# Reshaping a nanobody against an archaeal VapC toxin

The nanobody covered a mostly helical surface of an archaeal VapC family toxin, part of a type II toxin-antitoxin system. This surface combined a patch of aromatic side chains, a short acidic loop and a neighbouring helix with mixed polar and nonpolar residues. Every structure and binding effect described here was computed, and none was measured.

Target sequence: MRPRVFLDSNVFIYAFEDGDSNSRIIIDMLTAGEIEAVVSERVIREVMNYFRTVYGRDHSAFYRDYLLQSCAVVYSRDLRRTMASLRGAVKDKDLEQLAAARALSLRYLVSLDRHFEGFGEYITPRDFVGTLGLRPRQSDY

Starting nanobody: QVQLQESGGGLVQAGGSLRLSCAVSGISIDNLLMYWYRQAPGKQRELVAIILSPFFGIYADSAKGRFTISRDNTKNTVYLQMDNLKPEDTAVYYCNAARRRKAYWGQGTQVTVSS

The predicted pose of the binder on its target:
Amino acid sequence: MRPRVFLDSNVFIYAFEDGDSNSRIIIDMLTAGEIEAVVSERVIREVMNYFRTVYGRDHSAFYRDYLLQSCAVVYSRDLRRTMASLRGAVKDKDLEQLAAARALSLRYLVSLDRHFEGFGEYITPRDFVGTLGLRPRQSDY
Amino acid sequence: QVQLQESGGGLVQAGGSLRLSCAVSGISIDNLLMYWYRQAPGKQRELVAIILSPFFGIYADSAKGRFTISRDNTKNTVYLQMDNLKPEDTAVYYCNAARRRKAYWGQGTQVTVSS
């Protein structure tokens, strides 16, 4: 049974930019079909904005296509009730990601953002690679 | 210090194939975002393919199903296999590498597809 996990935007960005990262291991597994990834609309926007800003508009379209083809997308309209129940407990920018993990009962929300440390779903890329029985890279990323 | 050297271009008849290579020195290709662009006469340079893992890439619509990007980390080289070439694929093809807003370009290799 393939693990199904929420992947935050920073996982994709580090995976694409750093070949030695634990995030690269995770994205390679996603690409190979060894894990299933869930992302929110916010994750897609953040990845697109990063690559558009740093590399140009052509790049953002390519990475959007990758995310849409490789991941299950949870839309904000389907998370309204869950986000409302979490409001005040987390920063507004983190609501969508945590709500997606909660609404789908995902065990793991993989992120480098320490704002999630107070939630049981939170796991770093390094620790997540370990849960897969693989040898993590020394880097936390 | 980082250098990109393209090879493999040339003249080919429609329906033919070519394999372009981009040899990289001075840095590991694992630390770079690697791309193929092309520029046809009188047109703007366009992104053709992005390499995401050794055998996985994302392609422009005009290249899907015909082109394959790949890399060989032991040779520090990125490839573009181009099959079923069409005259509209005629262009100078450029290898491009980027890291943290710094970009490196090869010299380009001419691909000419005759009817």
């Amino acid at each position: 049974m393939r693990p199904r996990v929420f992947l935050d935007s920073n996982v994709f960005i580090y995976a694409f930019e750093d070949g030695d990262s634990n995030s690269r291991i995770i994205i390679d597994m996603l690409t190979a079909g060894e894990i299933e990834a869930v992302v929110s609309e916010r994750v897609i926007r953040e990845v697109m904005n990063y690559f558009r800003t740093v590399y140009g508009r052509d790049h953002s379209a390519f990475y959007r296509d990758y995310l849409l083809q490789s991941c299950a997308v949870v839309y904000s309209r389907d998370l309204r009730r869950t986000m409302a129940s979490l409001r005040g407990a987390v920063k507004d920018k983190d609501l969508e990601q945590l709500a997606a993990a909660r609404a789908l009962s995902l065990r793991y929300l993989v992120s480098l953002d320490r704002h999630f440390e107070g939630f049981g779903e939170y796991i770093t890329p390094r620790d997540f690679v370990g849960t897969l029985g693989l040898r993590p890279r020394q880097s936390d990323y | 210090q980082v250098q990109l050297q393209e090879s493999g271009g040339g003249l080919v008849q429609a329906g033919g194939s070519l394999r372009l290579s981009c040899a990289v020195s001075g840095i590991s290709i694992d630390n770079l975002l690697m791309y193929w662009y092309r520029q046809a006469p009188g047109k703007q340079r366009e992104l053709v393919a992005i390499i995401l893992s050794p055998f996985f890439g994302i392609y422009a619509d005009s290249a899907k199903g015909r082109f394959t990007i790949s890399r060989d980390n032991t040779k520090n080289t990125v490839y573009l296999q181009m099959d079923n070439l069409k005259p509209e694929d005629t262009a100078v093809y450029y290898c491009n590498a980027a890291r943290r807003r710094k970009a490196y370009w090869g010299q380009g290799t001419q691909v000419t597809v005759s009817s």

Numbering runs sequentially along each chain and follows no antibody scheme. At the start, the binder's Leu47, Ile50, Leu52 and Ile58 lay against the aromatic patch around the target's Phe62, Tyr63 and Tyr66. Each variant was built on and compared with the template, the best design up to that point.

## The flanks of CDR1 and CDR2

With threonine in place of the binder's Asp30 and proline in place of Tyr59, computed binding went down. Asp30 had formed a backbone hydrogen bond with the target's Gly19, while Tyr59 only grazed its Phe62. The variant could not be placed reliably, so neither change could be singled out.

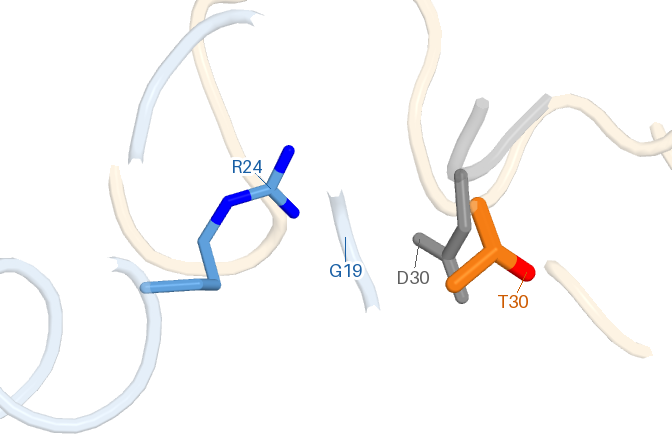
Threonine in place of Asp30, overlaid on the earlier pose near the target's Gly19 and Arg24, with the old side chain gray, the new one orange and target residues blue. Throughout, dashed lines are the polar contacts of just the one model drawn; a bond that most other predictions lack is treated as absent in the text.

Serine in place of the binder's Asn31, with methionine in place of Ile58, was predicted to boost binding. Where asparagine had hardly made contact, serine hydrogen-bonded to the target's Asp20 and, backbone to backbone, to Gly19. The flexible methionine kept the packing on the target's Phe62 and Tyr66 and reached Asp65. The binder's Arg99 also gained salt bridges to the target's Asp18 and Asp20. This pair of changes entered the template.

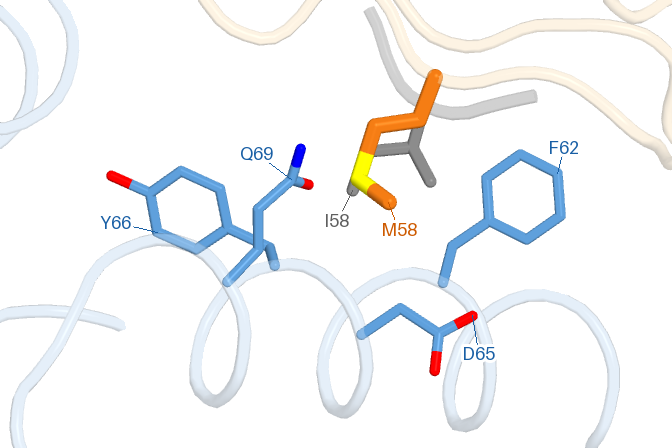
Methionine in place of Ile58, with the target's Phe62, Asp65 and Tyr66.

## CDR3 beside the acidic loop

Leucine in place of the binder's Arg100 was predicted to stabilize the complex and was carried forward. A salt bridge to the target's Asp18 gave way to packing on that residue, while the backbone hydrogen bonds to Glu17 remained. The charge therefore seemed dispensable.

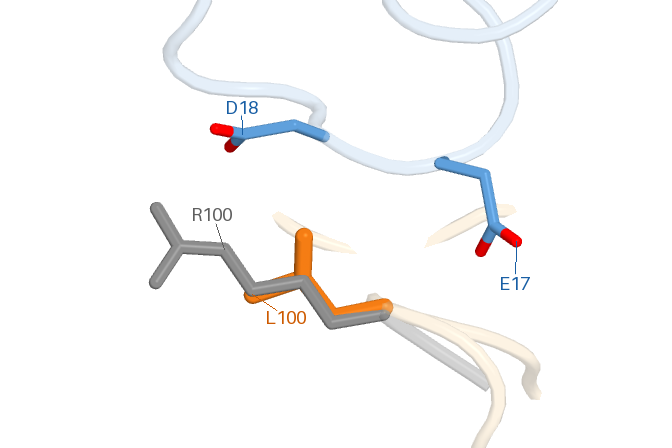
Leucine in place of Arg100, with the target's Glu17 and Asp18.

Computed binding went up with glutamine in place of the binder's Ala103. Alanine had made no lasting contact, whereas the longer glutamine lay against the target's Tyr55, probably covering more of its ring. Glutamine joined the template.

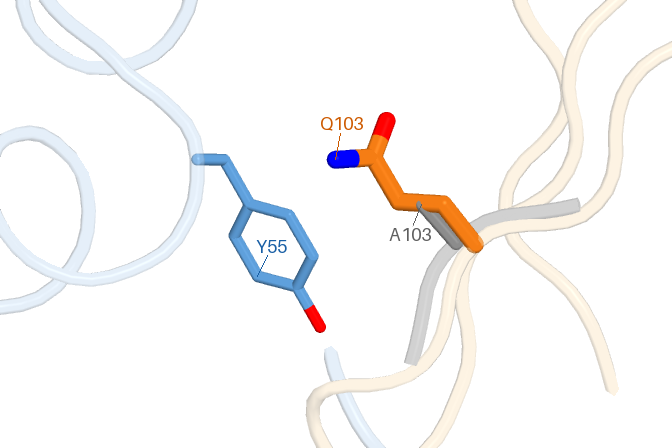
Glutamine in place of Ala103, with the target's Tyr55.

## The helical face and the loops around it

Three binder changes came together: serine in place of Asp30, valine in place of Phe56 and lysine in place of Gly57. They were predicted to be helpful and were all kept. Valine retained contact with the target's Thr31 and Tyr66 and added Ile27. Serine gave up a hydrogen bond to the target's Arg24, and lysine had no steady partner. The binder's Leu52 now engaged that arginine and Ser53 hydrogen-bonded to the target's Asp28, suggesting that CDR2 had settled more closely.

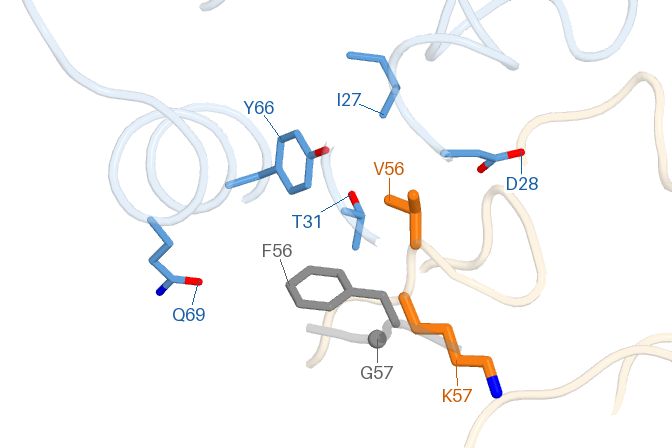
Valine in place of Phe56 and lysine in place of Gly57, near the target's Ile27, Thr31 and Tyr66.

Arginine in place of the binder's Ile50, with glutamate in place of Leu100, was predicted to destabilize the complex severely. No dependable pose emerged. Isoleucine had rested on the target's Phe62 and Tyr63, and leucine on its Tyr14 and Asp18. Burying a charge among rings or bringing an acid to an acidic loop could each have been costly.

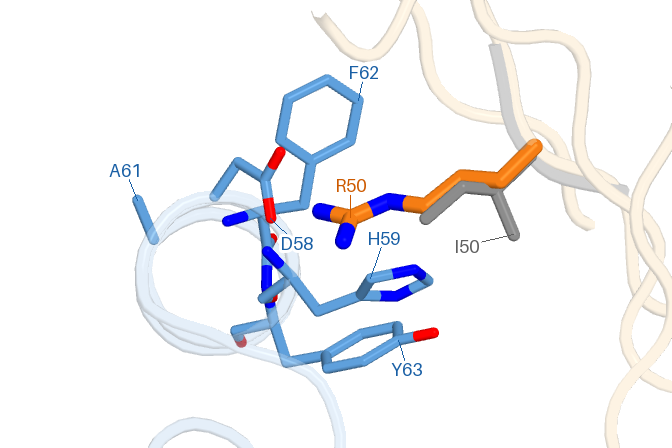
Arginine in place of Ile50, overlaid on the earlier pose near the target's His59, Phe62 and Tyr63.

Computed binding fell sharply with glycine in place of the binder's Arg101. The backbone hydrogen bonds to the target's Glu17 and Tyr55 survived, but a hydrogen bond to Tyr50 and packing on Val54 vanished. The long side chain apparently mattered, and glycine may also have loosened the loop.

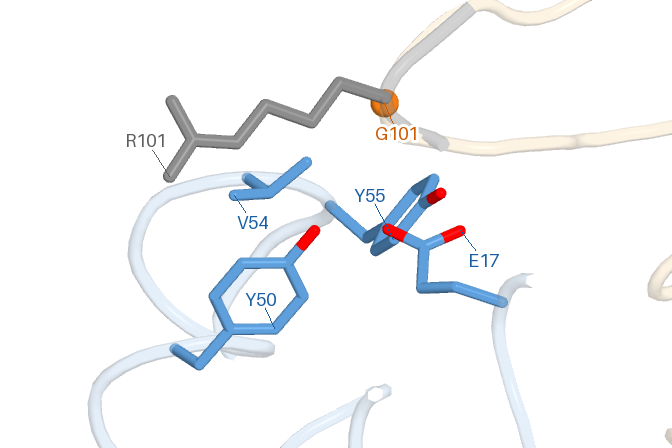
Glycine in place of Arg101, with the target's Glu17, Tyr50, Val54 and Tyr55.

Lysine in place of the binder's Leu32 and glutamate in place of Tyr59 were together predicted to be very harmful. Neither original residue had done more than brush the target. However, the binder's Ser31 and Arg99 both lost their links to the target's Asp20, pointing to an indirect disturbance.

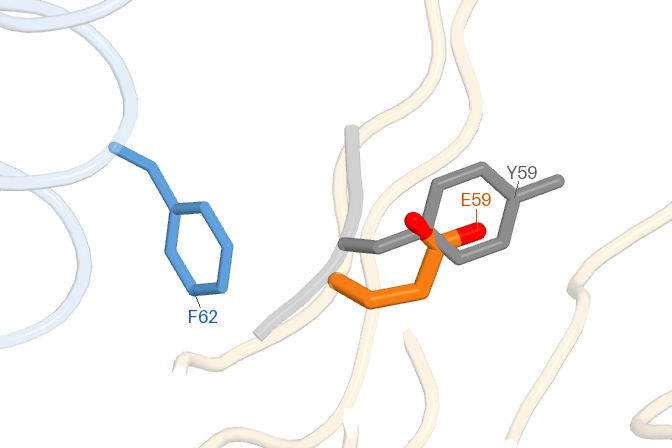
Glutamate in place of Tyr59, with the target's Phe62.

A variant with arginine in place of the binder's Ser31, phenylalanine in place of Ser53 and leucine in place of Phe55 was predicted to diminish binding greatly. Arginine formed a salt bridge with the target's Asp20 but lost the backbone bond to Gly19. Phenylalanine traded the hydrogen bond to the target's Asp28 for packing around Phe16 and Arg24, and leucine also let go of Asp28. The binder's Leu52 lost its hold on the target's Arg24, so the added bulk may have displaced useful contacts.

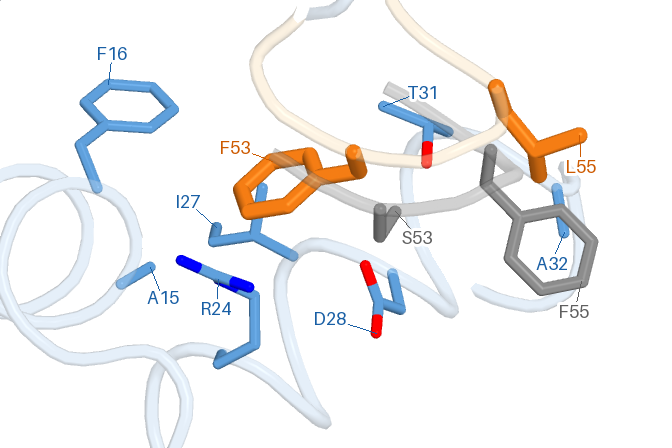
Phenylalanine in place of Ser53 and leucine in place of Phe55, near the target's Phe16, Arg24, Asp28 and Thr31.

## CDR1 and the aromatic patch

Threonine in place of the binder's Ser28 was predicted to be harmless but brought no gain, so serine stayed. Neither residue made steady contact with the target.

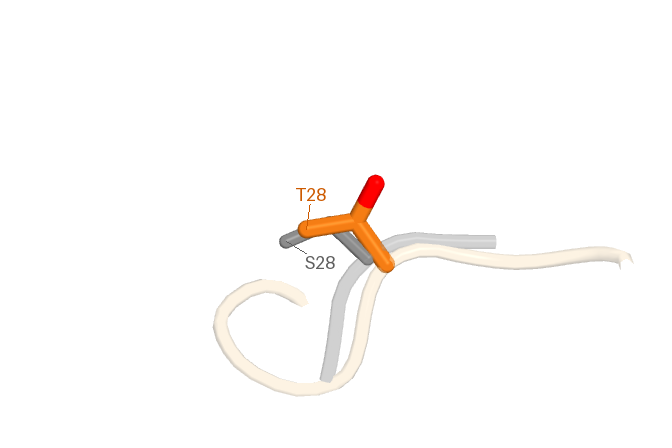
Threonine in place of Ser28, with no target residue near enough to be drawn.

Computed binding went down with aspartate in place of the binder's Leu33 and methionine in place of Arg101. Aspartate exchanged packing on the target's Tyr63 for a salt bridge with Arg24. Methionine kept none of the arginine's contacts, and the binder's Ser31 came away from the acidic loop. The new charge pair apparently could not offset these losses.

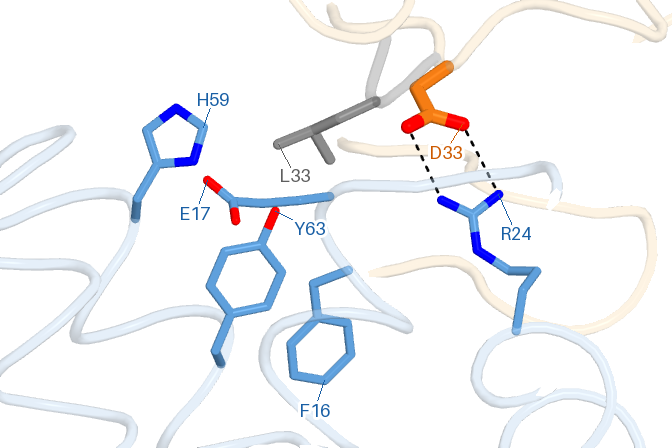
Aspartate in place of Leu33, with the target's Arg24 and Tyr63.

Phenylalanine in place of the binder's Tyr35 left computed binding essentially unchanged and was not adopted. Both rings packed on the target's His59, suggesting that the hydroxyl added little in this template.

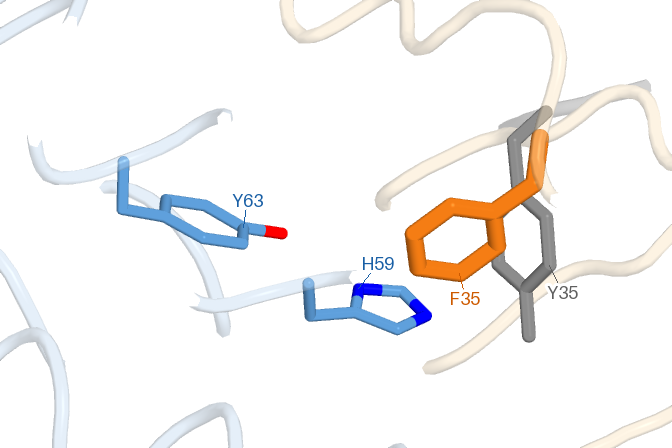
Phenylalanine in place of Tyr35, with the target's His59 and Tyr63.

Asparagine in place of the binder's Tyr59 was predicted to be strongly harmful by itself. Tyrosine's faint contact with the target's Phe62 hardly explained this. The binder's Ile50 and Met58 both lost their packing on the target's Tyr63, so the ring may have braced CDR2. That would also fit the earlier variants with proline and glutamate here.

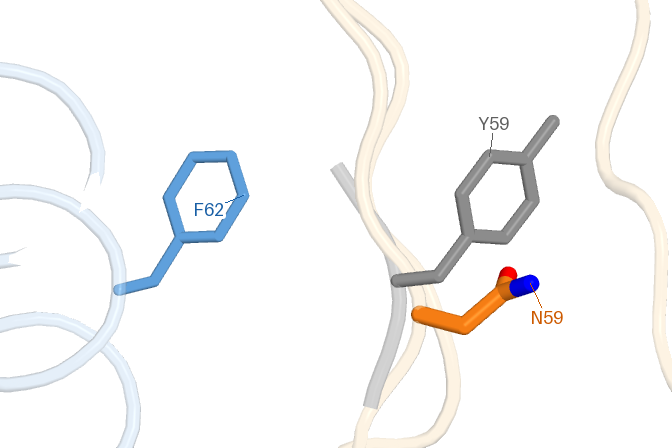
Asparagine in place of Tyr59, with the target's Phe62.

Glycine in place of the binder's Leu33, with valine in place of Phe55, was predicted to boost binding. Glycine gave up packing on the target's Tyr63, while valine still covered Asp28 and Thr31. The binder's Tyr35, Tyr37 and Leu47 backbone gained hydrogen bonds to the target's Tyr63, His59 and Asp58, respectively. Smaller side chains perhaps allowed a closer fit, and this variant became the template.

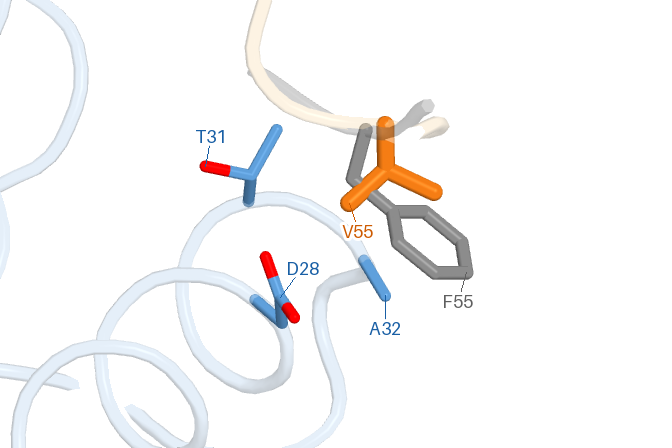
Valine in place of Phe55, with the target's Asp28, Thr31 and Ala32.

## The tips of CDR2 and CDR3

With aspartate in place of the binder's Leu52 and lysine in place of Arg99, computed binding dropped steeply. Aspartate hydrogen-bonded to the target's Tyr63 but stopped packing on Arg24, and it put a charge against Phe16. Lysine, though still positive, lost the salt bridges to the target's Asp18 and Asp20. Arginine's broad guanidinium group may have spanned those acids better.

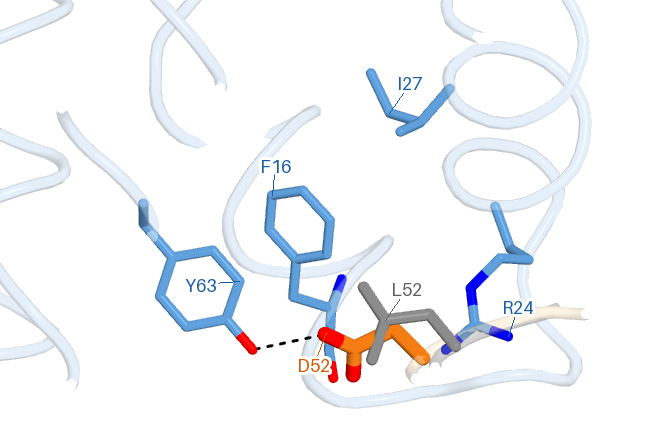
Aspartate in place of Leu52, with the target's Phe16, Arg24 and Tyr63.

Serine in place of the binder's Val55 was predicted to be neutral, and valine remained. Packing on the target's Asp28 and Thr31 dwindled to a light touch, so it probably contributed little.

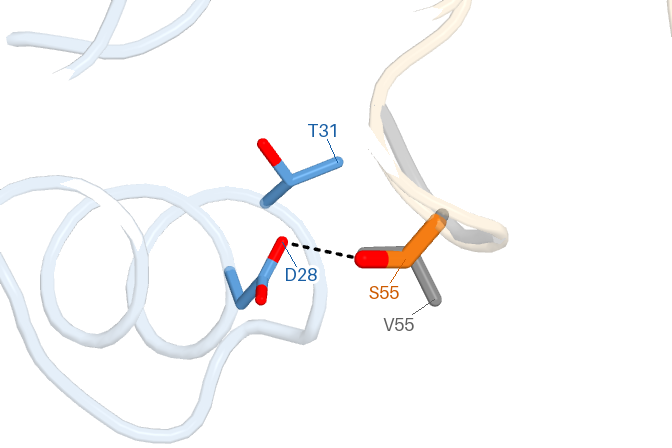
Serine in place of Val55, with the target's Asp28 and Thr31.

Restoring arginine in place of the binder's Leu100 made little difference to computed binding, and the template stood. Arginine regained the salt bridge to the target's Asp18 and reached Tyr141, but lost leucine's packing on Tyr14. Both kept the backbone bonds to the target's Glu17. Leucine's earlier advantage thus seemed to depend on the surrounding design.

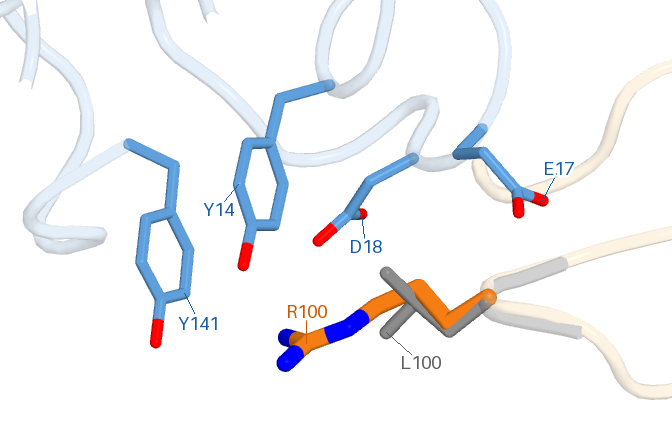
Arginine in place of Leu100, with the target's Tyr14, Glu17, Asp18 and Tyr141.

## What the surface asks of a binder

The best design was the template that had gained Gly33 and Val55 in the binder. It was predicted to bind far better than the starting nanobody, with a confidently modelled interface.

Final nanobody: QVQLQESGGGLVQAGGSLRLSCAVSGISISSLGMYWYRQAPGKQRELVAIILSPVVKMYADSAKGRFTISRDNTKNTVYLQMDNLKPEDTAVYYCNAARLRKQYWGQGTQVTVSS

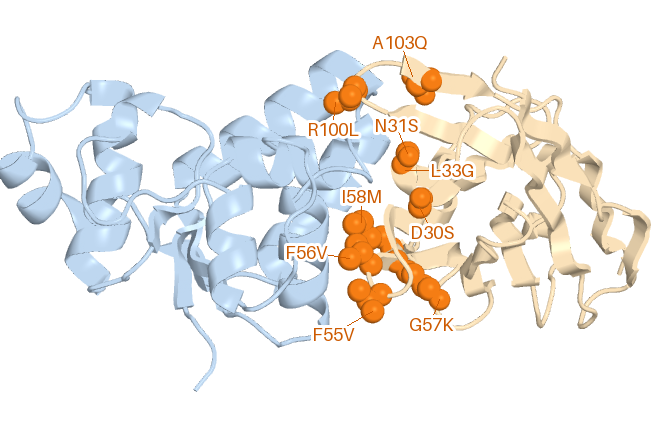
The final complex, with the target pale blue, the binder pale orange and side chains that differ from the start as orange spheres.

At the target's acidic loop, the predictions favored a small hydrogen-bonding serine at binder position 31 and arginine at 99. Position 100 bonded through its backbone and accepted leucine or arginine. Arginine at 101 and glutamine at 103 suited the region around the target's Val54 and Tyr55.

Against the aromatic patch, the favored designs carried nonpolar side chains at binder positions 50, 52 and 58, with a ring at 35. They had compact residues at 33, 53, 55 and 56, although these were only changed in combination, apart from a neutral swap at 55.

The predictions argued against replacing the binder's Tyr59 or stripping the side chain from Arg101. Less certainly, since other changes came along, they disfavored charges at binder positions 50 and 52, an acid at 100, lysine at 99 and bulk at 31 and 53. A new salt bridge was no guarantee of better computed binding when existing packing and hydrogen bonds were lost.